# Changing a nanobody against a Meiothermus protein

The target is a putative nucleotidyltransferase substrate binding domain-containing protein from Meiothermus, possibly a single domain of it. The binder is a 117-residue nanobody.

Target: MARSALVWTPPLGLLGRIHWEDGRVNLKKGGIAAIVGLARVYALEAGSLARPTLERLRAATQARLLPPGEAEDLSEAFLFLSQLRLRHQLTALLRNQTLSNRVAQAALSPREQQMLRQVFLLIRRAQHNLAARFRLQA

Starting binder: EVQLVESGGGLVQPGGSLRLSCAASGGTSDDDLTGWFRQAPGKEREFVAAIFQLFGTTAYADSVKGRFTISADNSKNTAYLQMNSLKPEDTAVYYCAKIDLDNDLDWGQGTLVTVSS

This is the structural model for those sequences.
């Protein structure tokens, strides 16, 4: 159960910089899916039946399993990643291009790249915190 | 691994309407995108409509704008394609799809829509 939240770690390399693979990064693996997994584990521990990720994070805070600040940060990260994915996938659909969860570095502004790095660092910390709480191997 | 089942296809006269359904089961994907595609005999599969449920964003191919409407019912894990003012050129096998973690599309088996007198 809780191990599923740790399956996909963020694509971070040396000094916490994004590790771009062929100039691209996957927004779902180590991003959206990681946050979904974290939210699901905490919601289950809270005894919540909530299914939407944002509601799960709220339930975790209400049960005092997740600090309000971390829950807010994870919620904002989830929305940021989801908006980037929407923009990328919508563009591909309208151009009859292959759909992908991978976004090119060149398609992101310097500000977006900086925000994405901070989002991945946040996810890594949250996965570490969950692993420590439930005594799991990372 | 999500399983997708399309339904609602059939034979309809030009100008008629049909409502297609895409029921998702299995898998634990928190994928936001559900898409509809179609493939006419002898043609390549083409995009028809998509919904991104988190933000309620929809998109349509130019050929169906104003005639087709995509929607979703989260309680039933089902997406719908309402097709109005159907034309013979809408005749095709219609597929729903979701994108997986590895960027592959998970497809349904398809449902045949025939628009003919």
């Amino acid at each position: 159960m809780a191990r599923s939240a740790l399956v996909w770690t963020p694509p971070l390399g040396l000094l916490g910089r994004i590790h771009w693979e062929d100039g691209r990064v996957n927004l779902k693996k180590g991003g959206i899916a990681a946050i979904v997994g974290l939210a699901r584990v905490y919601a289950l521990e809270a005894g919540s039946l909530a299914r939407p990720t944002l509601e799960r994070l709220r339930a975790a805070t209400q049960a005092r399993l997740l600090p309000p600040g971390e829950a807010e940060d994870l919620s904002e990260a989830f929305l940021f990643l989801s908006q980037l994915r929407l923009r990328h996938q919508l563009t591909a659909l309208l151009r009859n291009q292959t759909l992908s969860n991978r976004v090119a570095q060149a398609a992101l502004s310097p500000r977006e790249q900086q925000m994405l790095r901070q989002v991945f660092l946040l996810i890594r910390r949250a996965q570490h915190n969950l692993a420590a709480r439930f005594r799991l191997q990372a | 691994e999500v399983q997708l089942v399309e339904s609602g296809g059939g034979l309809v006269q030009p100008g008629g309407s049909l409502r297609l359904s895409c029921a998702a089961s299995g898998g634990t994907s928190d994928d936001d995108l559900t898409g509809w595609f179609r493939q006419a005999p002898g043609k390549e599969r083409e995009f028809v409509a998509a919904i991104f449920q988190l933000f309620g964003t929809t998109a349509y191919a130019d050929s169906v704008k104003g005639r087709f409407t995509i929607s979703a019912d989260n309680s039933k894990n089902t997406a719908y394609l309402q097709m109005n003012s159907l034309k013979p050129e809408d005749t095709a096998v219609y597929y729903c799809a979701k994108i997986d973690l590895d960027n592959d599309l998970d497809w349904g088996q398809g449902t045949l829509v025939t628009v003919s007198s």

Numbering is sequential along each chain and follows no antibody scheme. The site is mostly helical, with a hydrophobic stretch formed by target F78, L79, L86, L90 and L93. At the start, the binder's CDR2 covers much of this stretch, its framework rests on target L93, CDR1 reaches target T53, and CDR3 meets target L99 in a loop. None of these binders has been made or assayed; structures and outcomes alike are computed.

1. Against the target, F55→H makes for a far worse predicted binder than the starting design. Binder F55, in CDR2, lies against target L79, S82, Q83 and L86, whereas the histidine mutant cannot be placed reliably. A smaller, more polar ring probably suits this patch poorly.

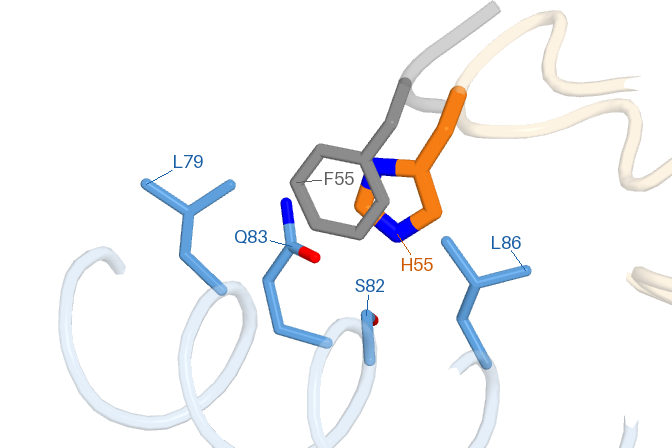
F55→H beside target L79, S82, Q83 and L86, with the old side chain gray, the new one orange and target residues blue. Only one of the repeated predictions is pictured each time, with dashes for its possible hydrogen bonds; the text follows the consensus of the predictions, so the two can differ.

2. Predicted affinity after N103→W stands below that of the current lead. Binder N103, in CDR3, has no steady partner at this stage. Tryptophan contacts target Q89, S100 and N101 and hydrogen-bonds to the last, while the backbone of binder I99 gains a bond to target R85. These added contacts do not explain the decline.

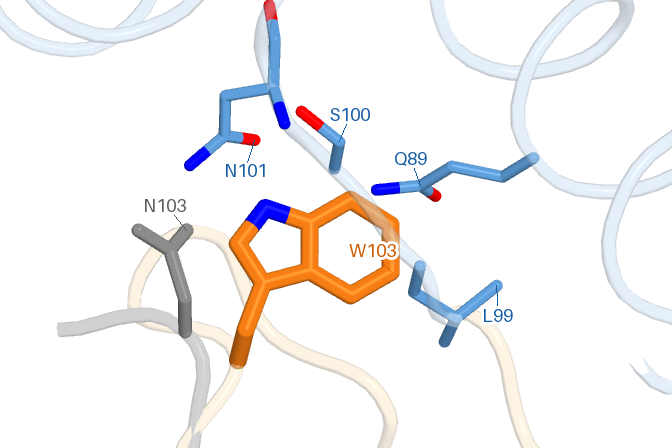
N103→W near target Q89, L99, S100 and N101, with the old binder laid onto the new pose.

3. Judged against the current lead, D30→Q confers diminished binding in the model. Binder D30, in CDR1, hydrogen-bonds to target T53. Glutamine loses that bond, although binder N103 gains one to target N101. A carboxylate may be the better partner for the threonine hydroxyl.

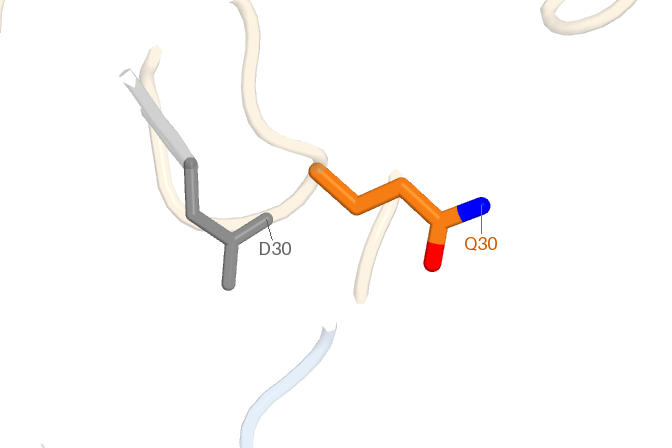
D30→Q, with the old binder laid onto the new pose.

4. Consider A59→I, which is expected to worsen binding greatly. Binder A59, in CDR2, only grazes target L90 and L94, while isoleucine presses against L90. The pairing is hydrophobic, but the position may have room only for a small side chain.

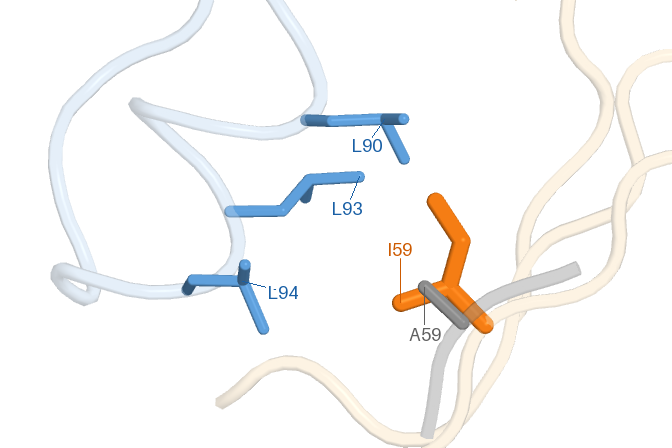
A59→I beside target L90, L93 and L94.

5. According to the structural model, L105→I increases binding, and this mutant becomes the current lead. The CDR3 residue gives up its contact with target L99 and finds no steady replacement. However, binder L33 now meets target Q89 and L90, and binder I99 meets target L93. The benefit appears indirect, perhaps because the different branching lets neighbors settle against the helix.

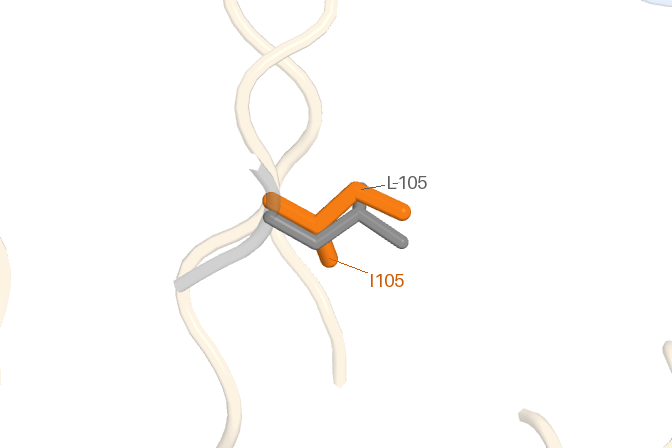
L105→I, with the old binder laid onto the new pose.

6. The computed effect of A50→I is a decrease in binding. In CDR2, alanine brushes target L90, and isoleucine merely brushes L90 and L93. Hydrogen bonds to target R85 shift from binder L101 and N103 to the backbones of binder D31 and I99, and binder L33 leaves target L90. The added bulk seems to disturb the surrounding fit.

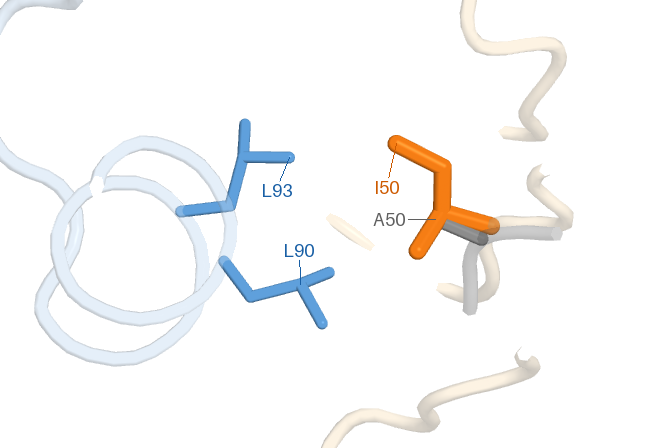
A50→I beside target L90 and L93.

7. Against the target, F52→L makes for a worse predicted binder. Either CDR2 side chain rests on target L86, but with leucine, binder F55 loses target L86 and binder D31 loses target F78. The aromatic ring may help position its neighbors.

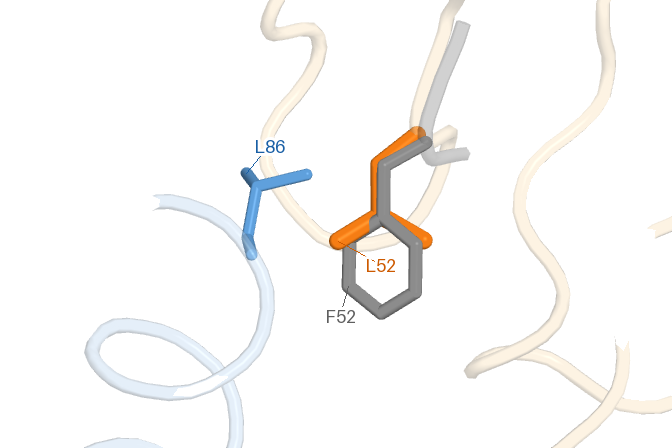
F52→L beside target L86.

8. Modelled affinity after A59→K stands far below that of the current lead. Binder A59 now sits against target L90, and lysine keeps that contact. Charge beside a leucine is probably unwelcome, but the similar result with isoleucine points to size as the shared problem.

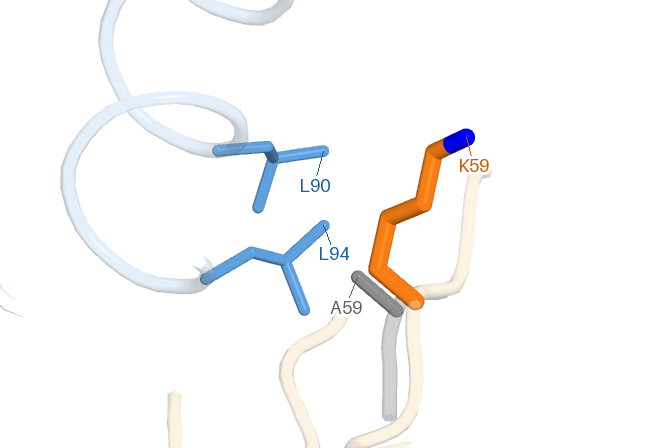
A59→K beside target L90 and L94.

9. Judged against the current lead, L101→Q confers greatly diminished predicted binding. Binder L101, in CDR3, nestles among target K28, I32, A33 and R85, and its backbone hydrogen-bonds to target R85 and N101. Glutamine retains only the K28 contact and the N101 bond, and the backbone of binder D100 also releases target R85. A polar amide apparently cannot replace this hydrophobic anchor.

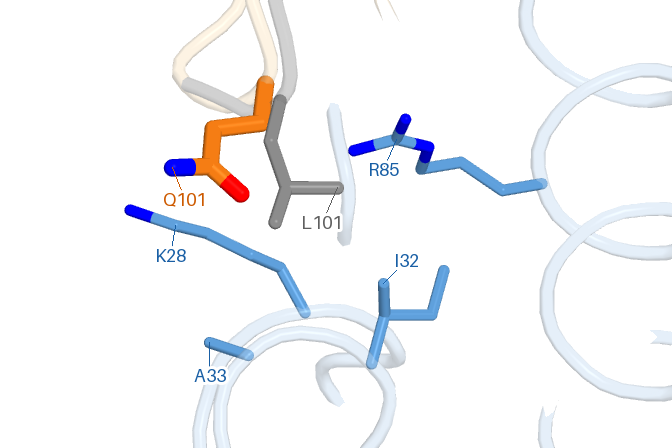
L101→Q among target K28, I32, A33 and R85.

10. Consider D30→Y/L33→G, a CDR1 pair expected to worsen binding. Tyrosine lies against target R51 and P52, where aspartate only skims P52. Glycine forfeits leucine's contacts with target Q89 and L90, and binder A59 loses target L90 as binder F52 gains it. The missing leucine may outweigh the new ring, but neither change is tested alone.

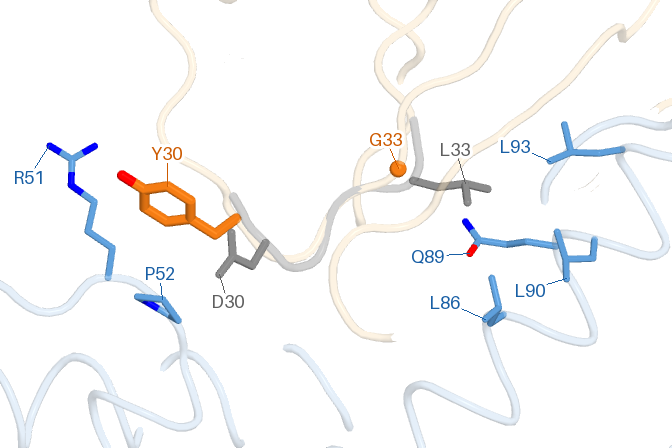
D30→Y/L33→G with target R51, P52, L86, Q89, L90 and L93.

11. According to the structural model, F55→Y sharply decreases binding. Phenylalanine spans target L79, S82, Q83 and L86, but tyrosine keeps only L79, and binder L33 loses target Q89 and L90. Together with the histidine mutant, this suggests that the patch needs a wholly nonpolar ring.

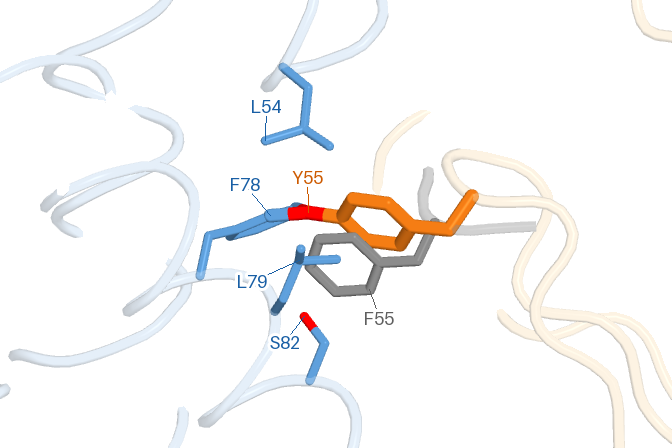
F55→Y near target L54, F78, L79 and S82, with the old binder laid onto the new pose.

12. The computed effect of L54→Y is a large decrease in binding. Binder L54, in CDR2, leans on target F78 and L79, while tyrosine holds no steady contact. Binder F55 also loses target L86, and binder L101 loses target A33 and its bond to target R85. The larger, more polar side chain probably does not fit.

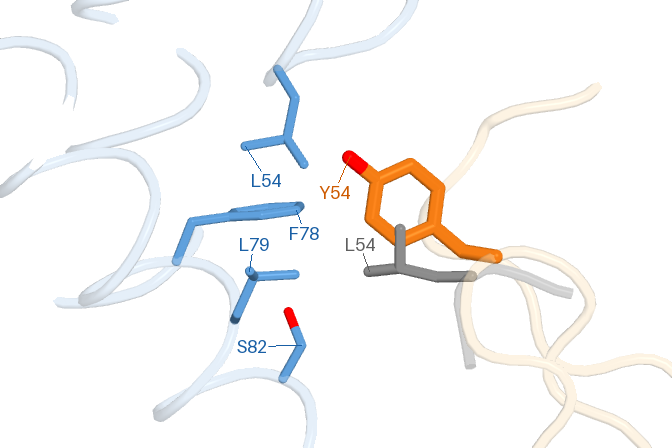
Binder L54→Y near the target's own L54, F78, L79 and S82.

13. Against the target, D30→E/D104→N makes for a better predicted binder, and both changes pass into the current lead. Where aspartate scarcely reaches target P52, glutamate lies against target P52, T53 and F78 and hydrogen-bonds to both the side chain and backbone of T53. Binder position 104, in CDR3, has no steady contact before or after. Some packing is lost, including binder D31 on target F78 and binder L101 on target A33. Glutamate's longer reach is a plausible reason for the gain, but the two changes cannot be separated.

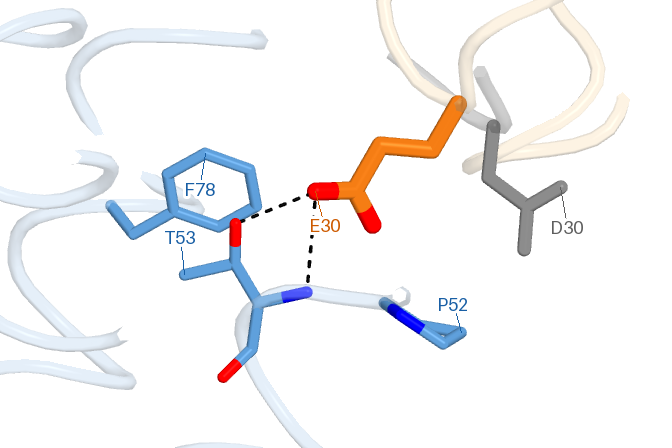
D30→E beside target P52, T53 and F78.

14. Predicted affinity after T57→V stands far below that of the current lead. Both CDR2 side chains rest on target L86, so the contacts offer no explanation. Valine has nearly the same shape as threonine, which suggests a role for the hydroxyl, perhaps in shaping the loop.

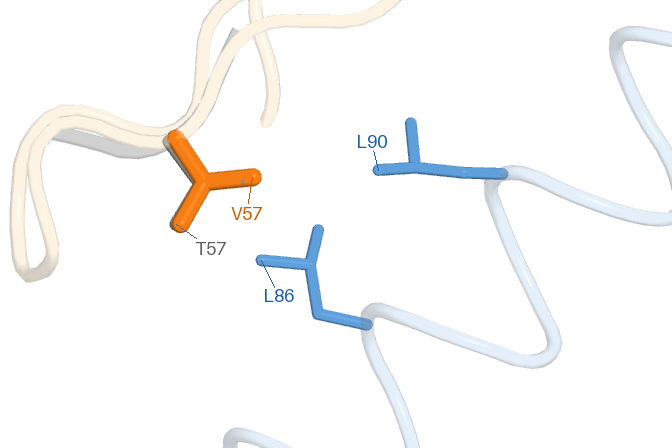
T57→V beside target L86 and L90.

15. Judged against the current lead, D31→T confers improved binding in the model and is carried forward. In CDR1, aspartate only grazes target V36, F78, S82 and R85. Threonine settles onto F78, and binder L101 regains target A33. An uncharged side chain with a methyl group probably suits the aromatic surface better.

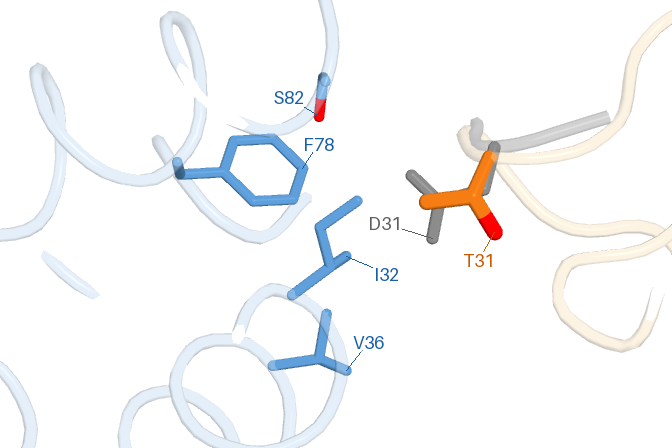
D31→T near target I32, V36, F78 and S82.

16. Consider E30→S/T57→N, which is expected to worsen binding greatly. Serine lacks glutamate's hydrogen bonds and only brushes target P52 and T53. Asparagine trades threonine's packing on target L86 for glancing contact with Q83 and L86, and binder L33 slips from target Q89 and L90 to L86. Both CDR1 and CDR2 lose a foothold, so either change could be responsible.

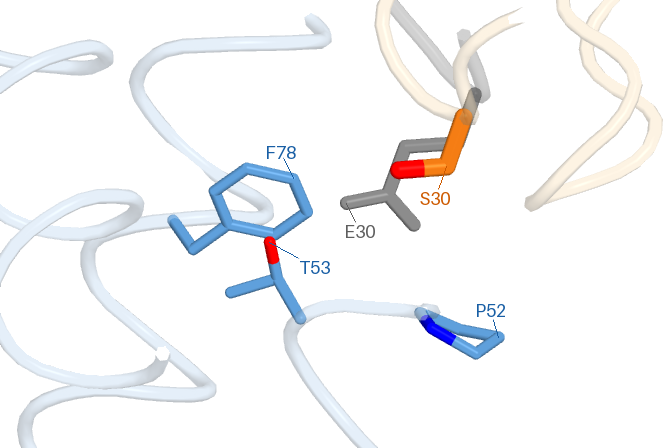
E30→S beside target P52, T53 and F78.

The best design is mutant 15, which carries D30→E/D31→T/D104→N/L105→I. It is predicted to bind far better than the starting design, and its interface is modelled with confidence.

Final binder: EVQLVESGGGLVQPGGSLRLSCAASGGTSETDLTGWFRQAPGKEREFVAAIFQLFGTTAYADSVKGRFTISADNSKNTAYLQMNSLKPEDTAVYYCAKIDLDNNIDWGQGTLVTVSS

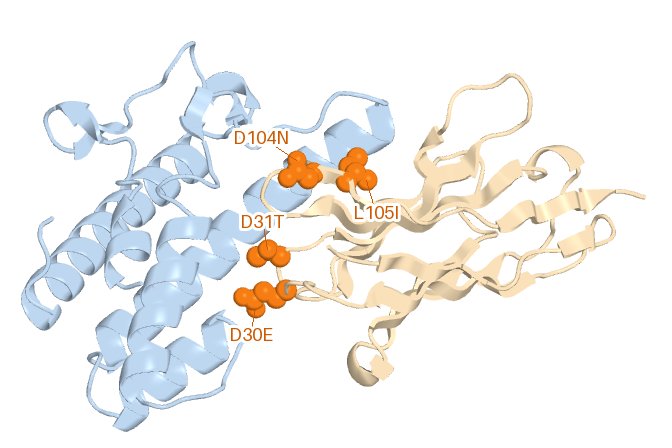
The final complex, with the target pale blue, the binder pale orange and side chains that differ from the start as orange spheres.

The predictions favor a binder that covers the target's hydrophobic helical face with closely fitting side chains: leucine at binder position 54 against target F78, phenylalanines at 52 and 55 around target L86, and a small alanine at 59 against target L90. Binder L33, F37, F47 and I99 extend this cover toward target L93. Threonine is preferred at binder positions 31 and 57, and isoleucine at 105 seems to help indirectly.

At the edges, they favor an acidic residue at binder position 30 that reaches target T53, and a leucine at 101 beside target I32 and A33. Polar contacts surround that leucine: binder D102 forms a salt bridge with target K28, and binder N103 hydrogen-bonds to target R85, Q89 and N101. The predictions disfavor added bulk at binder positions 50, 59 and 103, more polar side chains at 54, 55 and 101, and loss of the ring at 52 or the hydroxyl at 57.